Designing a nanobody against molybdopterin-guanine dinucleotide biosynthesis protein B

A protein surface rich in alanine, leucine and proline offers nonpolar area to bury but few side chains that can fix a partner's orientation. A binder has to match its shape while accommodating the polar groups around it. That is the problem at this site on molybdopterin-guanine dinucleotide biosynthesis protein B from Sporosarcina, where a helix lies among loops and strands. Every structure and binding outcome described here is computed rather than measured.

Target sequence: MGALKTLHIVGYKNSGKTTLLERWIGIVKAKGLTVAVLKHHGHAGQIELPSTITDTSRFFDKGADSTLVAGGGSAQLLLNNEPSFGALKALVTYDSPDVLLIEGFKDERGAKVVLVRSCEDWNTLQELEKIQLVIGEVDPGGYPIIKDRGDSVQLDNWFTDWLNREGHYETI

Starting nanobody (VHH, 115 residues): QLQLVESGGGLVQAGGSMRLSCAASRNISDLVMGWHRQAPGKQRELVAKILFGLTKYADSVKGRFTISRDNTKNTVYLQMNSLKVEDTAVYYCAAEDYDEGKRYWGQGTQVTVSS

Here is the predicted structure of the unmutated complex.
Amino acid sequence: MGALKTLHIVGYKNSGKTTLLERWIGIVKAKGLTVAVLKHHGHAGQIELPSTITDTSRFFDKGADSTLVAGGGSAQLLLNNEPSFGALKALVTYDSPDVLLIEGFKDERGAKVVLVRSCEDWNTLQELEKIQLVIGEVDPGGYPIIKDRGDSVQLDNWFTDWLNREGHYETI
Amino acid sequence: QLQLVESGGGLVQAGGSMRLSCAASRNISDLVMGWHRQAPGKQRELVAKILFGLTKYADSVKGRFTISRDNTKNTVYLQMNSLKVEDTAVYYCAAEDYDEGKRYWGQGTQVTVSS
Repeated sequence: MGALKTLHIVGYKNSGKTTLLERWIGIVKAKGLTVAVLKHHGHAGQIELPSTITDTSRFFDKGADSTLVAGGGSAQLLLNNEPSFGALKALVTYDSPDVLLIEGFKDERGAKVVLVRSCEDWNTLQELEKIQLVIGEVDPGGYPIIKDRGDSVQLDNWFTDWLNREGHYETI
Repeated sequence: QLQLVESGGGLVQAGGSMRLSCAASRNISDLVMGWHRQAPGKQRELVAKILFGLTKYADSVKGRFTISRDNTKNTVYLQMNSLKVEDTAVYYCAAEDYDEGKRYWGQGTQVTVSS
């Protein structure tokens, strides 16, 4: 078990989390680093399976506890249970990435960037631990803030600086 | 709060085989289970680990050692084949609980490979 540079990107639906995460993955890769991503599925119901792997879906639907398919330069693992957050982190970081980016899991421990759509969002989310940056047009109450969610240059500069900082390693 | 007890170690001739067992005191299905070893005068090193059927091996043992687990018995195994004198070490079972951020160790079992 080691320490891993880890950041949560949290916010309510339609706050821009996924778009920000996609851009920041690109930054990590452009720096020659490896990145793992863990996402909380916030919708009711099952995660949609890729449509191109029909035999895998059949094994899963018959109750296989785990199914692994590999080929064409990639692999997919399907589990017929929902592991704990810690087990999910262990799984997604099994190849020792340089960075872990987590979309959601707001109540779990770890450094967080918080996207807010309004002061109502902020009223709820301001109690989260280890907030490193607030993104949105609110009074941040002393936290660092970038008010313009569309200012990708400022956002990306913040993230690049965060990547270079000491700290924000989580025991995994 | 988690106890790990290794068994199966001992003396074996080079080229031989040996199976180590690690019995856990509680459910291990969500834990990263593994084997580490420490040879005299060397640092402890990872030998193999397993989570949900995914495995990783040290290069020095790849193709010769196999880690497996039986969650119904809360037990992890290390099958060691084609043993070399260089495999002589104390072998430790380890469990990593990422939810607690804790690692647990067994007391170790000696494996000695004679030429």

Numbering is sequential along each chain and follows no antibody scheme. All mutations are in the binder. At the start, binder D30 in CDR1 rests on target A87, while L51, F52, L54 and K56 in CDR2 cover the target patch around L91 and Y94. In CDR3, Y98 lies against target G86 and A90, and D99 hydrogen-bonds to target S84 and the G86 backbone. Each design is compared with the reference, the best design so far, which is initially this nanobody.

What does Y98N+R103Y do in CDR3?

Prediction: The modelled interaction gets weaker, and the starting reference stays. Binder Y98 originally touches target M1, G86, A90 and I172, whereas binder R103 only grazes M1. The mutant cannot be placed reliably. Losing the ring at 98 may remove useful packing, but the two effects cannot be separated.

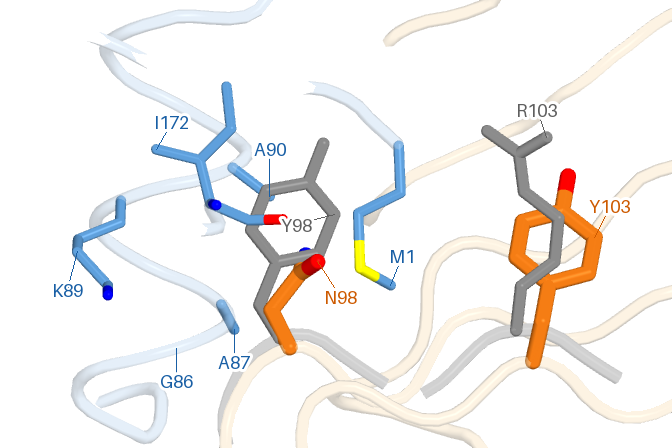
Y98N+R103Y near target M1, G86, A90 and I172, with old side chains gray, new ones orange and target residues blue. Here and below, any dashes link polar atoms that lie close in one sampled model; the description keeps to bonds found in a majority of the models.

How does D30E fare in CDR1?

Prediction: Predicted affinity increases, and D30E enters the reference. Aspartate touches only target A87. Glutamate keeps that contact, reaches target P83 and hydrogen-bonds to both the backbone and side chain of S84. The charge is unchanged, so the extra methylene probably helps by bringing the carboxylate within reach of these donors.

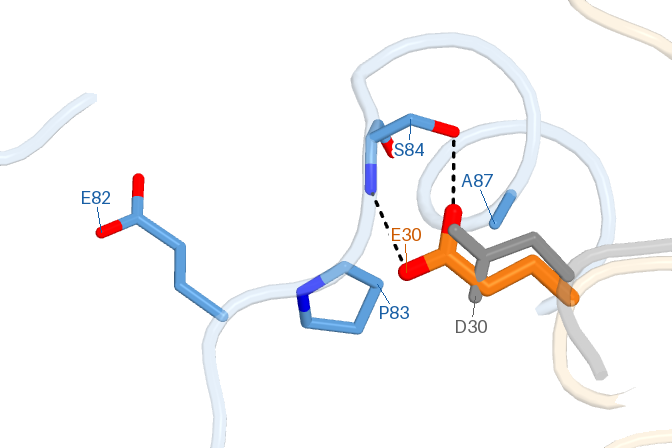
D30E beside target E82, P83, S84 and A87.

What follows from E30S+L51M?

Prediction: The pair is strongly disfavored by the calculation and is dropped. In the reference, binder E30 bonds to target S84, and binder L51 sits on target A90 and L91. No dependable pose emerges for the mutant. Serine may be too short, and flexible methionine may fit the helix less well.

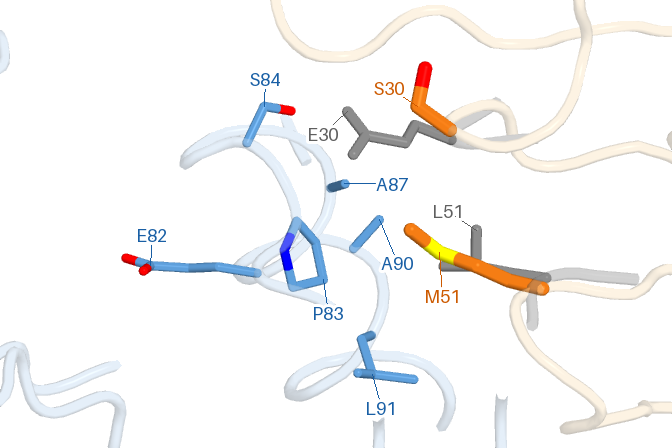
E30S+L51M with target P83, S84, A87, A90 and L91.

Does adding negative charge through G101E+R103E matter?

Prediction: The modelled interaction is about unchanged, so neither mutation is kept. Both original residues barely reach the target. Binder E101 now forms a salt bridge with target R109, and binder E103 touches target M1 and bonds to its backbone. The binder's L54 backbone also gains a bond to target Y94. The cost of taking carboxylates out of water may offset these gains.

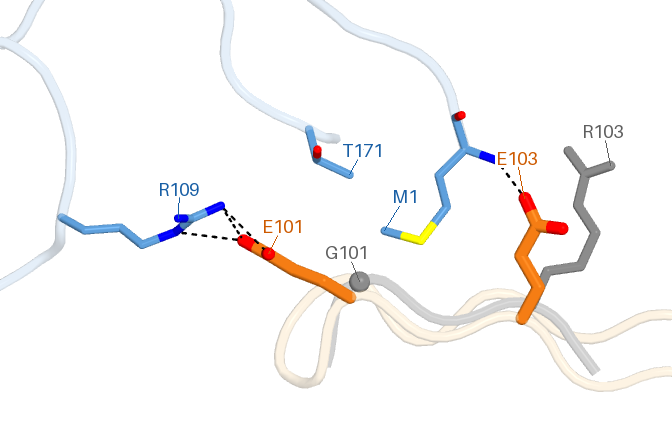
G101E+R103E near target M1, R109 and T171.

What happens with E30S+Y98N?

Prediction: Predicted affinity decreases sharply, and the reference holds. These mutations shorten both the glutamate that reaches target S84 and the tyrosine that covers target G86 and A90. Weakening two separate attachment points could explain the result, although the new contacts are too uncertain to describe.

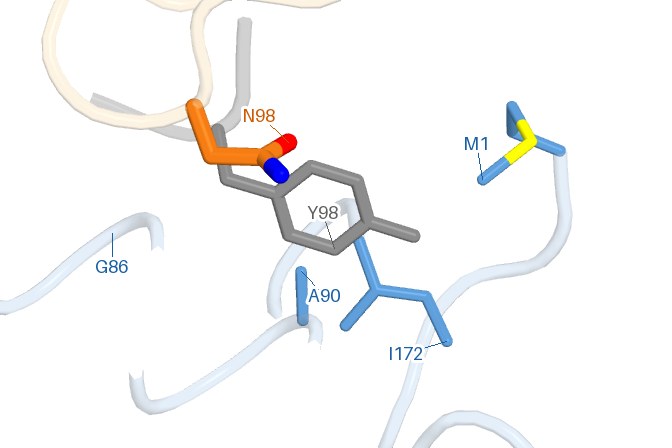
Y98N beside target M1, G86, A90 and I172.

How do the aliphatic side chains of F52I+D99L perform?

Prediction: The pair is predicted to be very harmful and is not retained. Binder F52 normally rests on target P83, A87 and L91, while binder D99 bonds to target S84 and G86. The mutant has no reliable placement. Isoleucine lacks the ring's broad face, and a leucine side chain cannot hydrogen-bond, so either could contribute.

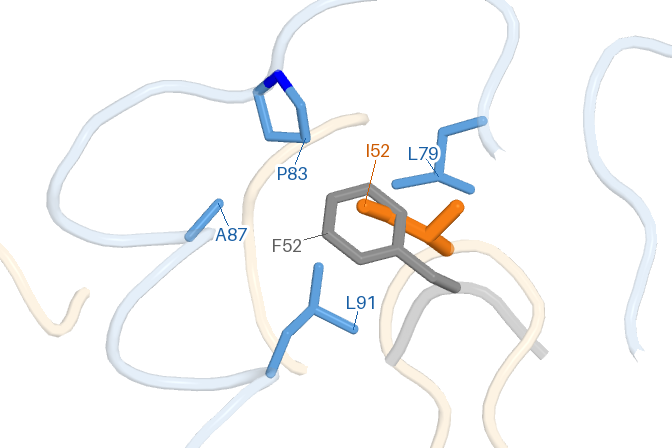
F52I among target L79, P83, A87 and L91.

What is the effect of Y98W+G101E?

Prediction: The design is favored by the calculation and becomes the reference. Tryptophan keeps tyrosine's contacts with target G86, A90 and I172, and exchanges M1 for K89. Binder E101 again pairs with target R109, where glycine offered almost no contact. That bridge accompanied no net gain earlier, which suggests a role for the larger ring, though neither mutation is tested alone.

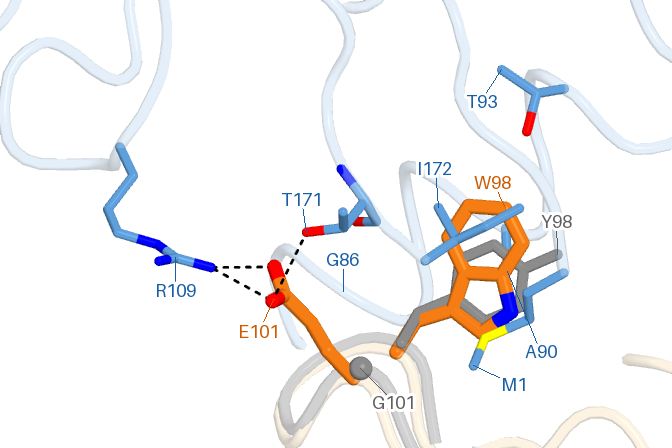
Y98W+G101E with target G86, A90, R109 and I172.

Where does E30Q+W98Y lead?

Prediction: The modelled interaction gets weaker, so binder E30 and W98 stay. Glutamine keeps the bond to the target's S84 backbone but loses the S84 side chain and P83. Tyrosine trades target K89 back for M1. A neutral amide may suit the serine less well than a carboxylate, and the smaller ring may add to the loss.

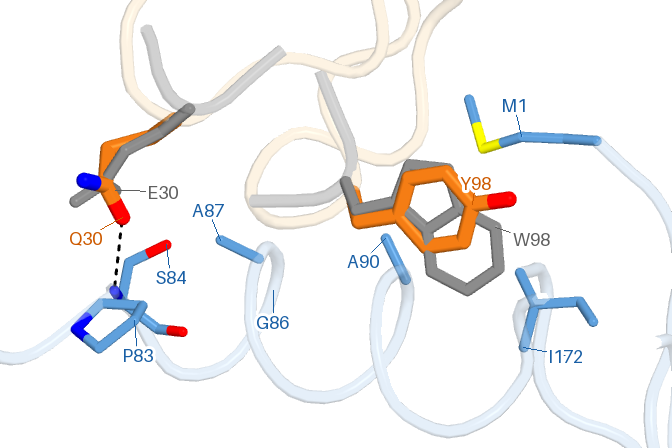
E30Q+W98Y near target M1, P83, S84, A87 and A90.

What comes of G53V+K102R?

Prediction: The modelled interaction gets stronger, and both mutations are carried forward. Binder G53 has no stable target contact, whereas valine reaches L77 on a target strand. Neither lysine nor arginine at binder position 102 engages the target steadily. Extra nonpolar burial at 53 is the visible candidate, but an indirect contribution from arginine remains possible.

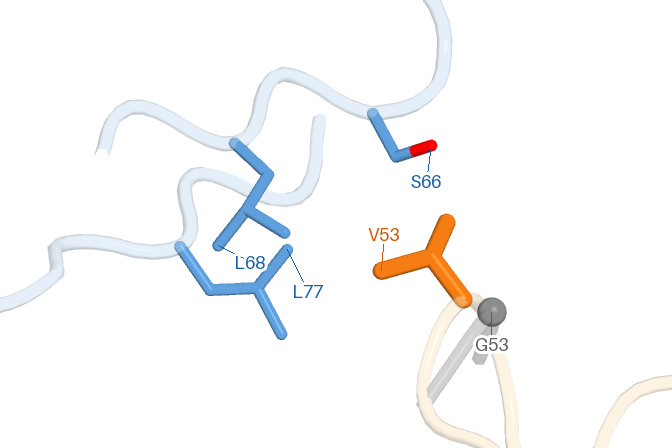
G53V facing target S66, L68 and L77.

How does restoring two original residues with W98Y+R102K turn out?

Prediction: The calculation disfavors it, leaving the reference unchanged. Here both rings touch target M1, G86, K89, A90 and I172, and binder K102 merely brushes M1 where arginine made no steady contact. The contacts do not explain the decline.

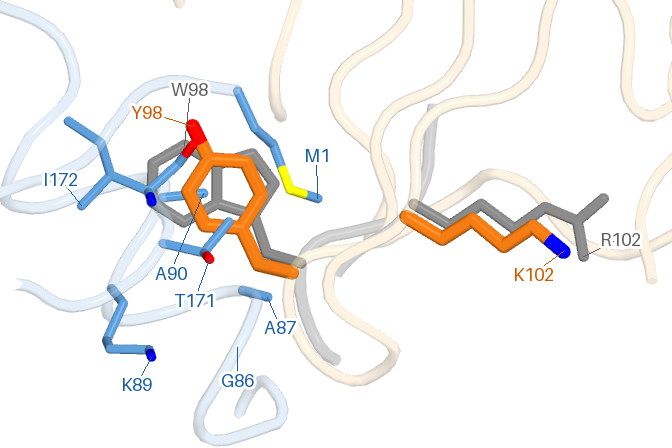
W98Y+R102K with target M1, G86, K89, A90 and I172.

What do the charge changes in T55D+D97R bring?

Prediction: A large decrease in predicted affinity rules out this pair. In the reference, the binder's T55 backbone bonds to target Y94, and binder D97 has no lasting target contact. The mutant's pose is uncertain. The new charges might disturb the shapes of CDR2 or CDR3, but the contacts give no clear cause.

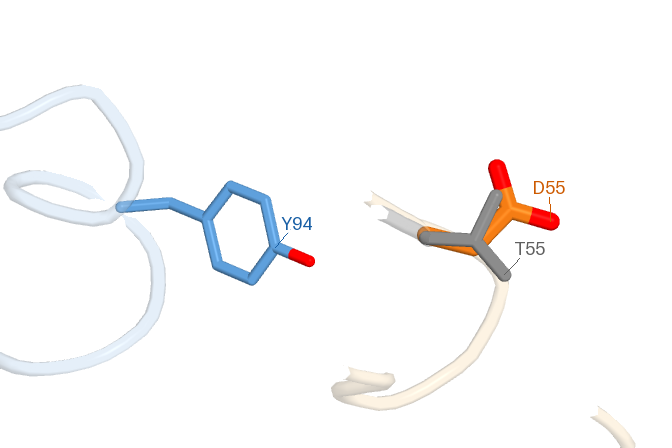
T55D next to target Y94.

What does F52V do on its own?

Prediction: The modelled interaction gets much weaker, and phenylalanine stays. Its ring spans target L79, P83 and L91, linking a strand, a loop and the helix. With valine, no convincing pose is found. This single mutation isolates position 52 and suggests that a small hydrophobic side chain cannot fill the space.

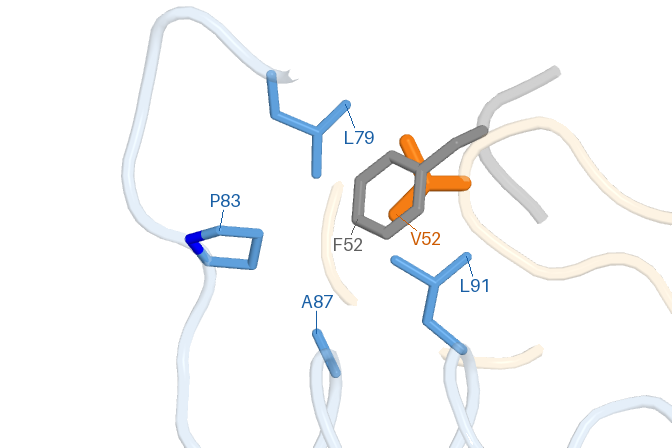
F52V among target L79, P83, A87 and L91.

How does L51I+R103T compare?

Prediction: The pair is predicted to be helpful and joins the reference. Leucine touches target A90, L91 and Y94, but isoleucine touches only L91. Threonine gives up arginine's faint contact with target M1. Meanwhile, binder K56 gains a salt bridge to target D95. Branching nearer the backbone at 51 might reposition CDR2, although the credit cannot be assigned to either mutation.

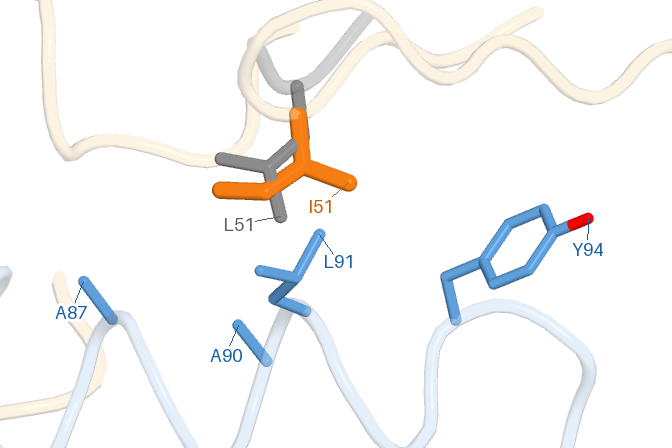
L51I against target A87, A90, L91 and Y94.

What is the result of E30N+W98Y?

Prediction: Predicted affinity decreases, and neither mutation is adopted. Like glutamine, asparagine retains target A87 and the S84 backbone but loses P83 and the S84 side chain. Tyrosine loses target K89 while gaining M1 and a bond to the I172 backbone. Binder K49 also loses its bond to the target's Y94 backbone. This fits a preference for glutamate and tryptophan without separating them.

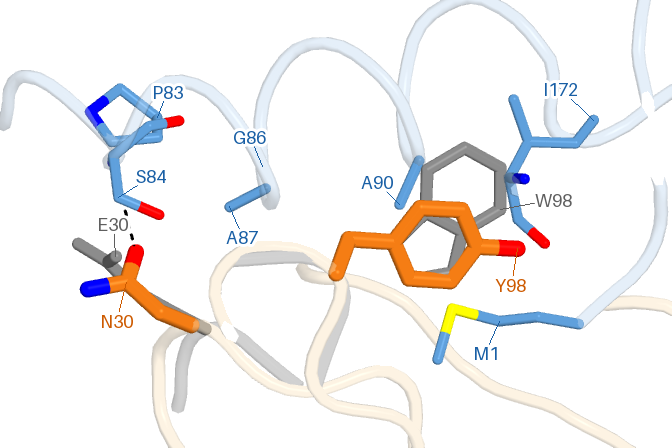
E30N+W98Y near target M1, P83, S84, A87 and I172.

How does CDR2 respond to I51W+T55V?

Prediction: The design is heavily disfavored by the calculation and is set aside. Tryptophan leaves isoleucine's partner, target L91, to lie on A90 and Y94 and bond to the A90 backbone. Valine loses threonine's slight touch on target Y94, and binder K49 loses its bond there. The bulky indole may push the loop out of position despite making contacts of its own.

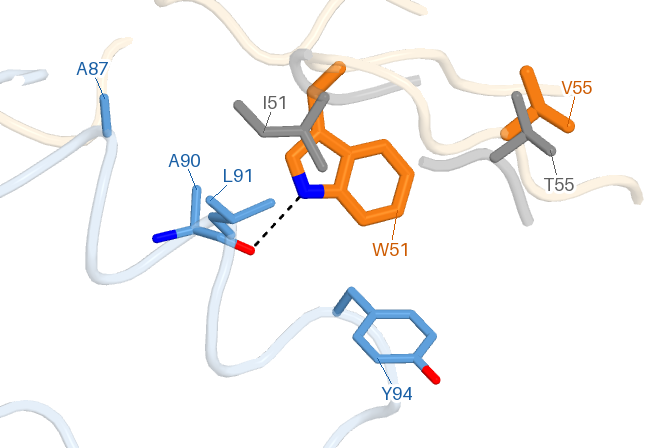
I51W+T55V beside target A87, A90, L91 and Y94.

What changes with I51L+K56E?

Prediction: The modelled interaction weakens, so the reference stands. Leucine regains target A90 and Y94, but binder E56 loses lysine's salt bridge to target D95 and only skims Y94. Contacts from binder K49 and L54 also rearrange around target Y94. Placing an acid near target D95 plausibly costs something, though the charge reversal is not tested alone.

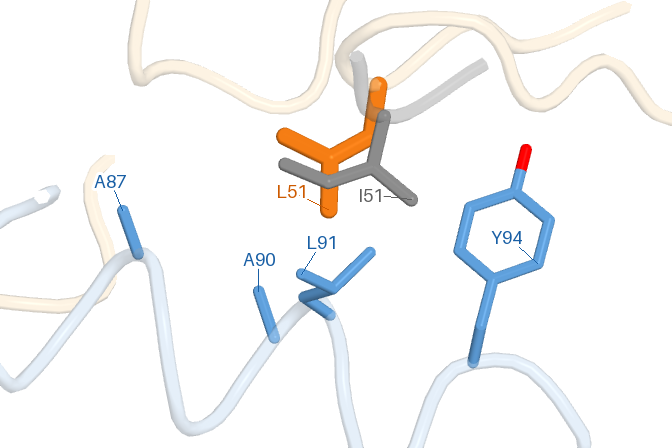
I51L with target A87, A90, L91 and Y94.

What does E30D+I51L produce?

Prediction: The combination is predicted to be harmful and is not kept. Aspartate loses target P83 and S84, retaining only A87. Leucine again adds target A90 and Y94, yet binder K49 loses its bond to Y94, and binder K56 its bridge to target D95. The earlier single mutation at 30 suggests that the shorter acid explains at least part of the decline.

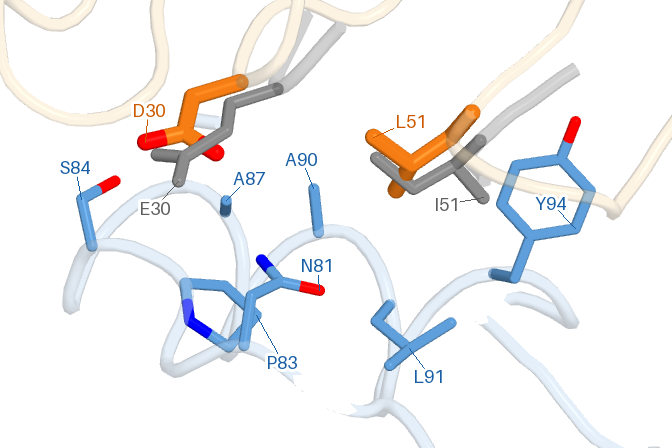
E30D+I51L near target P83, S84, A87, L91 and Y94.

The best design overall carries D30E+L51I+G53V+Y98W+G101E+K102R+R103T. The calculation strongly favors it over the start, although confidence in its modelled interface is only moderate.

Final sequence: QLQLVESGGGLVQAGGSMRLSCAASRNISELVMGWHRQAPGKQRELVAKIIFVLTKYADSVKGRFTISRDNTKNTVYLQMNSLKVEDTAVYYCAAEDWDEERTYWGQGTQVTVSS

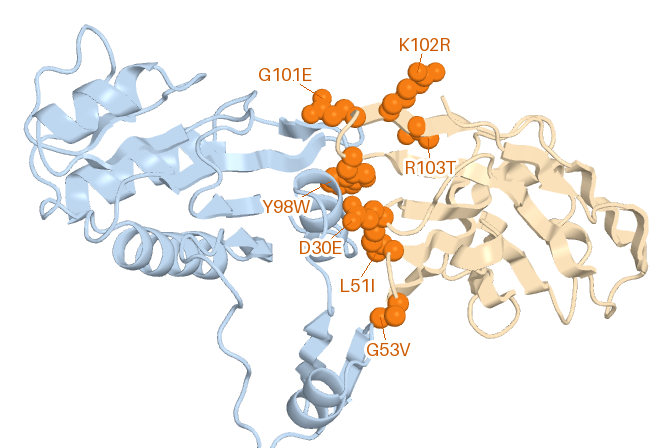
The whole final complex, with the target pale blue, the binder pale orange and side chains that differ from the start shown as orange spheres.

Against this target, the predictions favor a nonpolar core with polar attachments around it. The clearest evidence supports an aromatic ring at binder position 52, over target L79, P83, A87 and L91, and a glutamate at binder position 30, long enough to reach target S84. Paired mutations also support binder W98 against target G86, K89, A90 and I172, binder I51 on target L91, and valine at binder position 53. Binder L54, never varied, covers target L91 and Y94.

Around that core, the favored model links binder D99 to target S84 and G86, binder K49 to the target's Y94 backbone, binder K56 to target D95, and binder E101 to target R109, though their individual worth is unresolved. The predictions argue against small aliphatic residues at 52 and shorter or neutral ones at 30. With less certainty about the cause, they also discourage smaller residues at 98, great bulk at 51, leucine at 99, acids at 55 or 56, and arginine at 97. Added contacts alone do not ensure higher predicted affinity.